Biochemist: The target is a phosphotyrosine protein phosphatase I domain-containing protein from Frigoribacterium. The site is mostly loops, mixing greasy side chains and exposed backbone with a few charges. How does a small helical binder cover the greasy parts while satisfying the polar groups among them?

The target sequence is: MTIPPLVMVCTGNICRSPLAAALVRSATSAAVESFGTSALVGEPPPRPTLKAAESLGLDLSAHRARQLTADVVGRAPLVLALAREHRRAVVSLVPRANRTTFTLREFARLSRLVDPHETARAIASTPDPAERLDRVVALAAAHRGSGVLVTPDEDDVVDPFGLGADVYAKSTAQIVDATNDVLAYLGRALRA

The starting binder, with 63 residues, is: DWRRWFRRKLKHLDEEFVEEYVYYLLKKFKSKEDIIEFLFDAFKDGDLSKEMFEALLEVIRSR

The two are predicted to dock like this:
Amino acid sequence: MTIPPLVMVCTGNICRSPLAAALVRSATSAAVESFGTSALVGEPPPRPTLKAAESLGLDLSAHRARQLTADVVGRAPLVLALAREHRRAVVSLVPRANRTTFTLREFARLSRLVDPHETARAIASTPDPAERLDRVVALAAAHRGSGVLVTPDEDDVVDPFGLGADVYAKSTAQIVDATNDVLAYLGRALRA
Amino acid sequence: DWRRWFRRKLKHLDEEFVEEYVYYLLKKFKSKEDIIEFLFDAFKDGDLSKEMFEALLEVIRSR
Repeated sequence: MTIPPLVMVCTGNICRSPLAAALVRSATSAAVESFGTSALVGEPPPRPTLKAAESLGLDLSAHRARQLTADVVGRAPLVLALAREHRRAVVSLVPRANRTTFTLREFARLSRLVDPHETARAIASTPDPAERLDRVVALAAAHRGSGVLVTPDEDDVVDPFGLGADVYAKSTAQIVDATNDVLAYLGRALRA
Repeated sequence: DWRRWFRRKLKHLDEEFVEEYVYYLLKKFKSKEDIIEFLFDAFKDGDLSKEMFEALLEVIRSR
């Protein structure tokens, strides 16, 4: 019993989503893939992204950008978009995916609201890893819209493409912080 | 869309990344003429400084 790939999404699939996918992939046995809403298909990450990955112990040199498709979204148990515009693009492509599509930082925030005992019960309630993942995703989703106004700055990972080293550092830090929360929340469920 | 994505970057494009920006731009446009028109529109609209416009053109022409 295997979990279909988790999916990370940004625009070009060269800066943000490849790094986020590599971080989660490095810490779990689950398949994690990344795609672009308007991908630079076949192109590698730019040098600052490769350097950011290297500083985290990751190697993105083999990554090549791929275009997001409805089929990919439809099979994904969880889609983590790097910004609100990407979340909107995913849901526009496959409306029923709304229940399993979040921004990365949104999902990280929602996951912190879930009672750890509920997470433990959901994982213990079934031997099927795919069902465990579905249940813990639904627990986080239940907190969506829970009252606190959140600006795009709190949901979006800044797009560093074409910008200076300080923007790349901020983008990387946002991805690292959010993926740490995601891994803390999903870790046991992602272990088949 | 990718045109808007590239367009949004021009206002704050860091000089250090001009060559990489042009690299990816050349992968998406069908011709240098289309790229020059795209950049000129941005310059005309005030989204691209004269200095950066000229730097981008120099890199495009060298390719």

Structural biologist: It approaches with its first two helices and the loop between them. All the structures here are computed, and the effect of each change is inferred from those predictions rather than measured.

Biochemist: What happens when the binder's tyrosine 24 goes to serine and lysine 27 to tyrosine?

Structural biologist: Predicted affinity falls. In the starting binder, Tyr24 lies against the target's Ile14, Leu40, Glu43 and Phe161 and hydrogen-bonds to the backbone of Pro44, while Lys27 rests on Glu43. The variant cannot be placed reliably. Losing a large ring and a positive charge could both matter, and we keep the starting design.

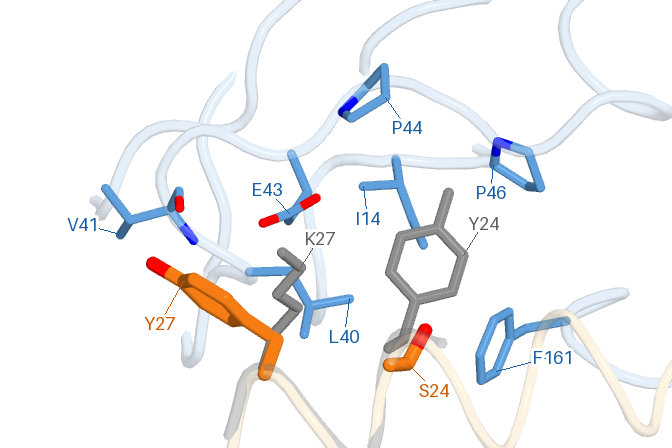
Tyrosine 24 to serine and lysine 27 to tyrosine, overlaid on the earlier pose near target Ile14, Leu40, Glu43 and Phe161, with old side chains gray, new ones orange and target residues blue. These views use one predicted model apiece and draw its polar contacts as dashes; the text counts only contacts that most of the models share.

Biochemist: And aspartate 1 to serine with leucine 13 to alanine?

Structural biologist: Predicted affinity is about the same. Position 1 only grazes the target's Ser38 either way. In the binder's loop, Ala13 loses leucine's contact with target Gly162, and Asp14 loses its backbone hydrogen bond there. Binder Tyr21 and Trp2 gain hydrogen bonds to Gly162 and Ser38 respectively, which may compensate. Neither change is kept.

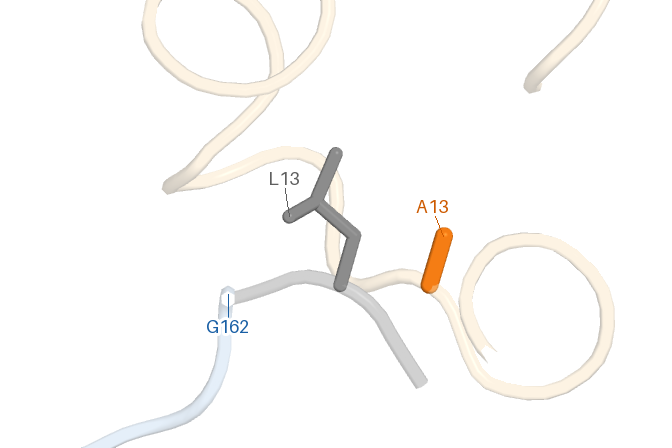
Leucine 13 to alanine, beside target Gly162.

Biochemist: What about tryptophan 5 to arginine?

Structural biologist: That is predicted to destabilize the complex. Trp5, on the first helix, covers the target's Thr11, Gly12, Leu40 and Phe161 and hydrogen-bonds to Asp159. With arginine, no dependable binding mode emerges. It could in principle pair with an aspartate, but probably cannot replace the broad, flat indole, so tryptophan stays.

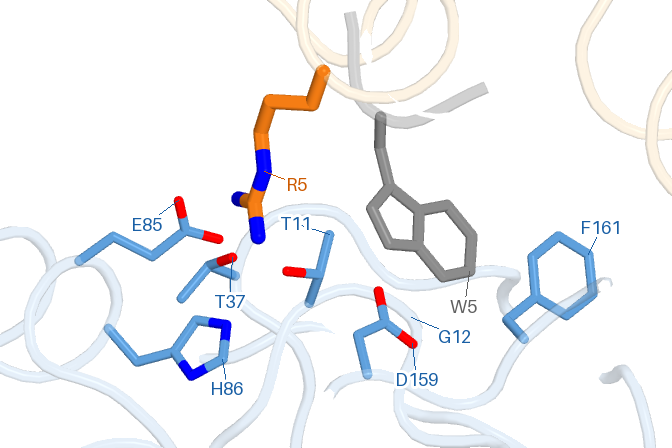
Tryptophan 5 to arginine, overlaid on the earlier pose near target Thr11, Gly12, Asp159 and Phe161.

Biochemist: Suppose aspartate 14 goes to tyrosine and tyrosine 24 to phenylalanine?

Structural biologist: Predicted affinity drops, and the binder's position becomes uncertain. Binder Asp14 lies along the target's Leu163 and Gly164, its backbone bonded to Gly162, and a bulky ring might disturb that fit. Phe24 lacks the hydroxyl that bonds to target Pro44. Either could be responsible, and both are dropped.

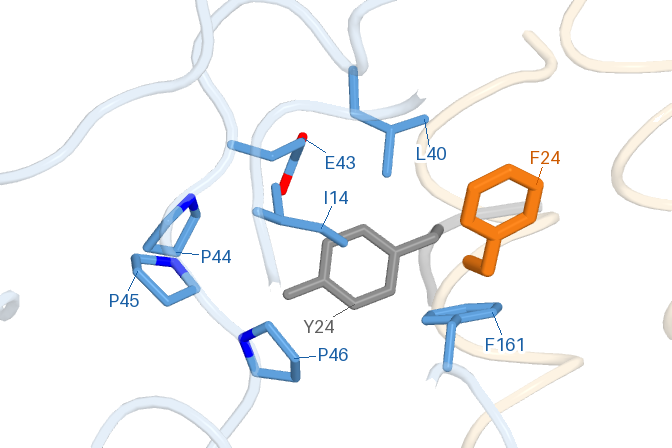
Tyrosine 24 to phenylalanine, among target Ile14, Leu40, Glu43, Pro44 and Phe161.

Biochemist: How about lysine 27 to arginine?

Structural biologist: Predicted affinity rises sharply. On the second helix, lysine merely rests against the target's Glu43, whereas arginine also forms a salt bridge, probably helped by its longer reach and forked guanidinium group. The binder's Asp1, Trp2 and Trp5 gain contacts with target Ser38, Leu40 and Ile14 respectively, though its Arg8 lets go of Glu85 and its Tyr23 of Glu43. This becomes the best design so far.

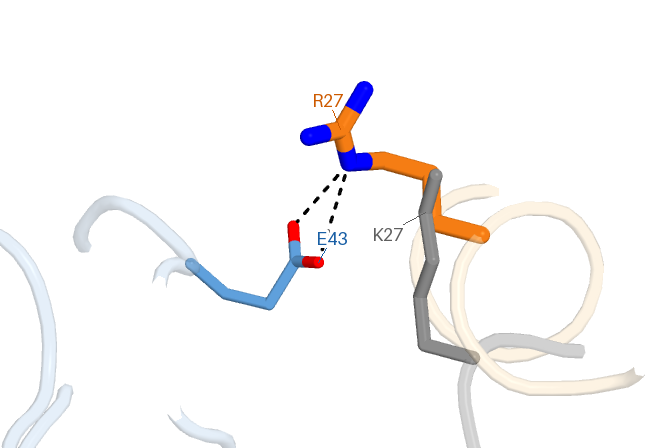
Lysine 27 to arginine, next to target Glu43.

Biochemist: From there, phenylalanine 17 to serine and tyrosine 24 to asparagine?

Structural biologist: The pair is predicted to destabilize the complex severely. Binder Phe17 spans the target's Pro48, Tyr168 and the loop around Gly162, and Tyr24 covers the patch between Leu40 and Phe161. With small polar groups at both positions, no convincing arrangement is found. Lost nonpolar surface is a likely cause, but I cannot divide the blame. Both rings stay.

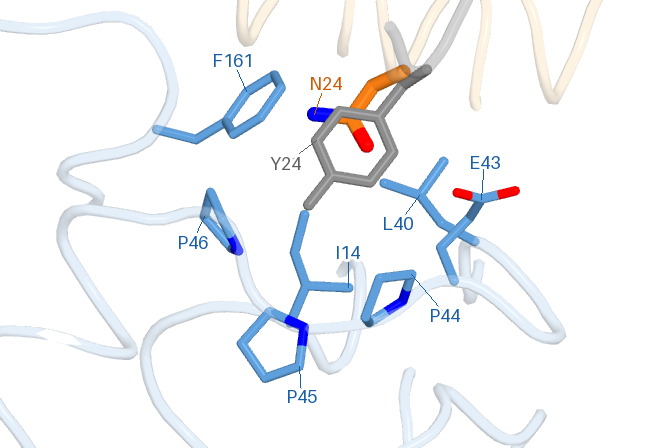
Tyrosine 24 to asparagine, near target Ile14, Leu40, Pro44, Pro46 and Phe161.

Biochemist: What of aspartate 1 to serine, tryptophan 2 to proline and tryptophan 5 to tyrosine?

Structural biologist: Predicted affinity falls steeply, and the variant is set aside. Beforehand, the binder's Asp1 bonds through its backbone to target Ser38, and both tryptophans touch Leu40. Afterwards the model cannot dock it with confidence. Tyrosine may be unable to reproduce Trp5's packing and its bond to target Asp159, though the other changes could contribute.

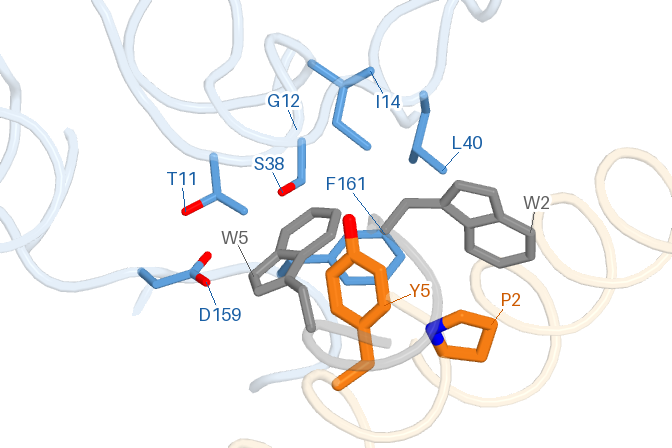
Tryptophan 5 to tyrosine and tryptophan 2 to proline, overlaid on the earlier pose near target Gly12, Ser38, Leu40, Asp159 and Phe161.

Biochemist: And aspartate 1 to serine with glutamate 51 to aspartate?

Structural biologist: Those are predicted to stabilize the complex. Ser1 makes the same backbone hydrogen bond to the target's Ser38, and position 51, on the fourth helix, has no lasting target contact before or after. The contacts don't explain the gain, but both changes carry forward.

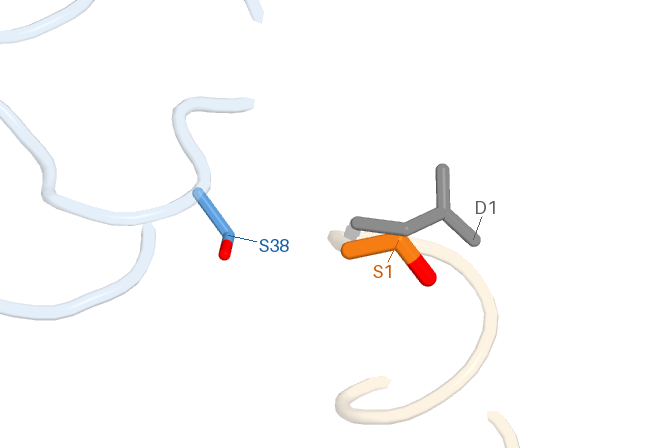
Aspartate 1 to serine, beside target Ser38.

Biochemist: What does phenylalanine 17 to alanine do, together with glutamate 20 to aspartate?

Structural biologist: Predicted affinity goes up, despite lost contacts. Phe17 touches the target's Pro46, Pro48, Phe161, Gly162 and Tyr168, while alanine keeps only Gly162. Asp20 stays on target Pro46 but here lacks glutamate's salt bridge to Arg47. Meanwhile, binder Lys9 and Glu16 gain hydrogen bonds to the backbone of target Phe161 and Ala165 respectively. Perhaps smaller side chains let the helix settle differently. This is now the best design so far.

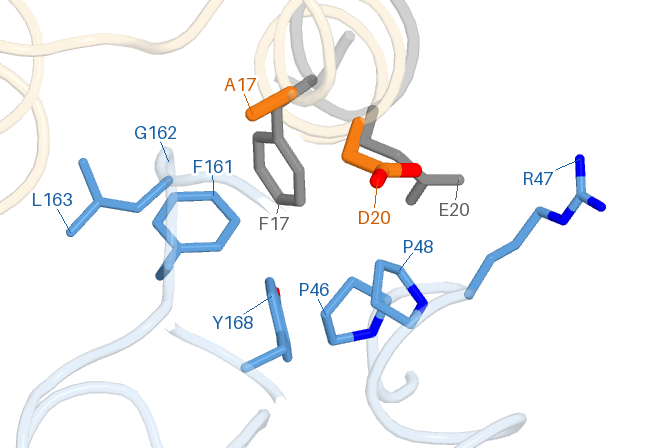
Phenylalanine 17 to alanine and glutamate 20 to aspartate, facing target Pro46, Arg47, Pro48, Gly162 and Tyr168.

Biochemist: How about phenylalanine 6 to methionine, aspartate 14 to glutamate and lysine 28 to methionine?

Structural biologist: Together they are predicted to stabilize the complex, and all three are kept. Met6 touches the target's Leu40 and Phe161, as phenylalanine does. Glu14 retains the backbone bond to Gly162 and adds a hydrogen bond to the backbone of Gly164, although it nears the like-charged Asp166. Met28 trades lysine's bond to the backbone of target Val41 for contact with Leu40, which suits a nonpolar side chain. Binder Lys9 loses its bond to Phe161. No single change can claim the gain.

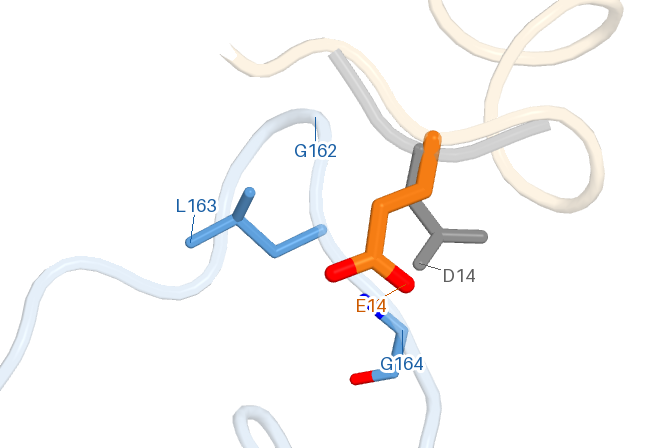
Aspartate 14 to glutamate, along target Gly162, Leu163 and Gly164.

Biochemist: And leucine 13 to phenylalanine with glutamate 19 to aspartate?

Structural biologist: Predicted affinity declines, so neither is adopted. Phe13 sits on the target's Gly162 just as leucine does, and position 19 only brushes Arg47 in both designs. The contacts offer no explanation, though aspartate is generally less comfortable in a helix than glutamate.

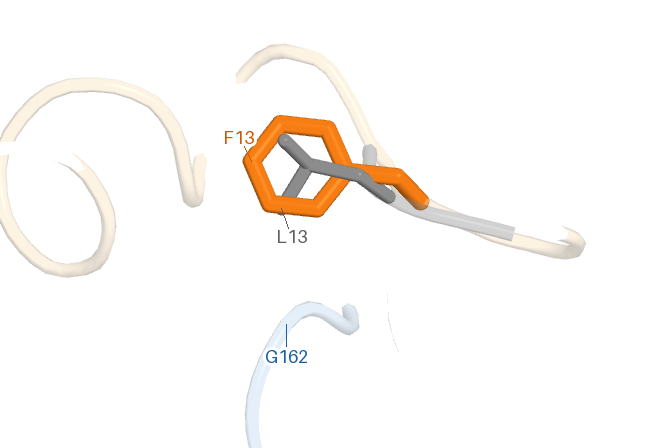
Leucine 13 to phenylalanine, against target Gly162.

Biochemist: What about tryptophan 2 to proline, tyrosine 21 to phenylalanine and alanine 55 to tyrosine?

Structural biologist: Predicted affinity is essentially unchanged. Pro2 touches the target's Ser38 in place of Leu40, Phe21 keeps the contact with Phe161, and position 55 stays clear of the target. Binder Asp20 gains contact with Arg47, while Trp5 loses its hydrogen bond to Asp159. Nothing is kept, but proline's being tolerated here points toward Tyr5 as the trouble in the earlier Pro2 variant.

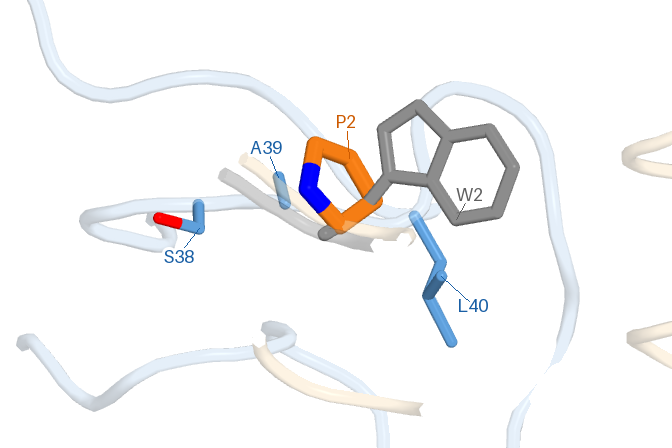
Tryptophan 2 to proline, near target Ser38, Ala39 and Leu40.

Biochemist: Suppose glutamate 16 goes to aspartate and aspartate 20 to alanine?

Structural biologist: That is predicted to destabilize the complex. In the best design so far, Glu16 lies on the target's Gly164 and bonds to the backbone of Ala165, while Asp20 touches Pro46 and does now form a salt bridge with Arg47. Neither replacement holds on to the target. Asp16 is presumably too short, and Ala20 has no charge, so both are discarded.

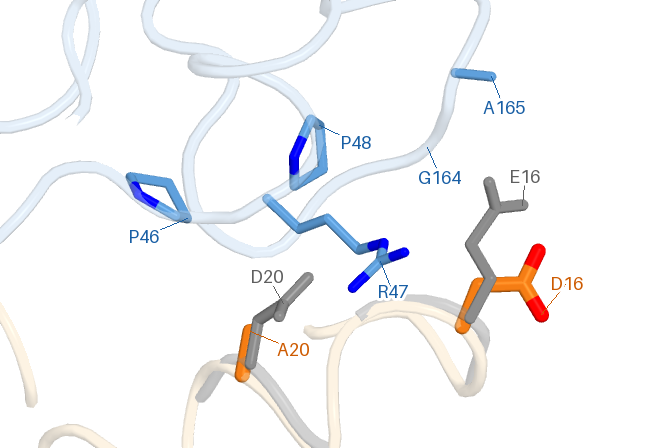
Glutamate 16 to aspartate and aspartate 20 to alanine, opposite target Pro46, Arg47, Gly164 and Ala165.

Biochemist: And methionine 6 back to phenylalanine, with tyrosine 21 to phenylalanine?

Structural biologist: Predicted affinity holds about level. Position 6 still touches the target's Leu40 and Phe161, and position 21 still touches Phe161. This suggests that either nonpolar residue serves at 6 and that Tyr21's hydroxyl is dispensable. The design stays as it is.

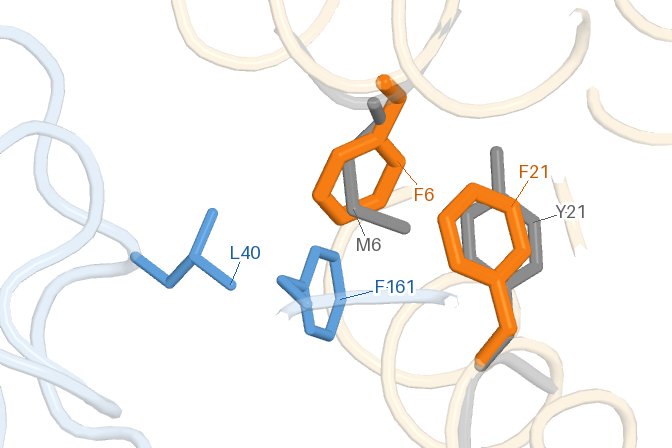
Methionine 6 to phenylalanine and tyrosine 21 to phenylalanine, beside target Leu40 and Phe161.

Biochemist: What happens with lysine 9 to glutamate, leucine 13 to asparagine and arginine 27 to methionine?

Structural biologist: Predicted affinity falls a long way. The binder's Lys9 and Arg27 form salt bridges with target Asp159 and Glu43, and Leu13 covers Gly162. The variant has no trustworthy placement. Glu9 would probably repel Asp159, Met27 cannot pair with a charge, and Asn13 offers less nonpolar surface, though their separate effects are unknown. None is kept.

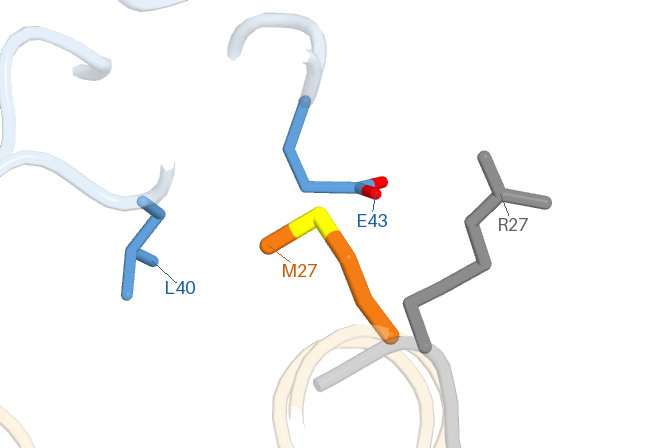
Arginine 27 to methionine, overlaid on the earlier pose near target Leu40 and Glu43.

Biochemist: Which design comes out best overall?

Structural biologist: The one carrying Ser1, Met6, Glu14, Ala17, Asp20, Arg27, Met28 and Asp51. Its predicted affinity is far higher than the starting binder's, and its interface is modelled with confidence.

Its sequence is: SWRRWMRRKLKHLEEEAVEDYVYYLLRMFKSKEDIIEFLFDAFKDGDLSKDMFEALLEVIRSR

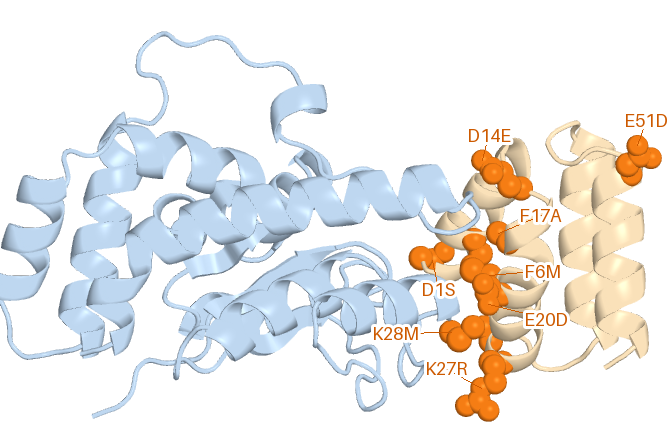
The final complex, with the target pale blue, the binder pale orange and side chains that differ from the start as orange spheres.

Biochemist: So what does this target want from a binder?

Structural biologist: The predictions favor tryptophan at binder position 5 and tyrosine at 24, both covering the target's Ile14, Leu40 and Phe161 while offering a hydrogen bond. Nonpolar side chains at 6 and 28 and a ring at 21 complete that cover. Around it they favor complementary charges: arginine at 27 for target Glu43, the clearest single gain, lysine at 9 for Asp159, and an acid at 20 for Arg47. Glutamates at 14 and 16 reach exposed target backbone, and position 17 can be small.

They argue against replacing Trp5 or Tyr24, shortening Glu16 while neutralizing position 20, or removing the positive charges that face the target's acids. Apart from arginine at 27 and tryptophan at 5, these preferences rest on modelled contacts and on changes made in combination, so each is less certain on its own.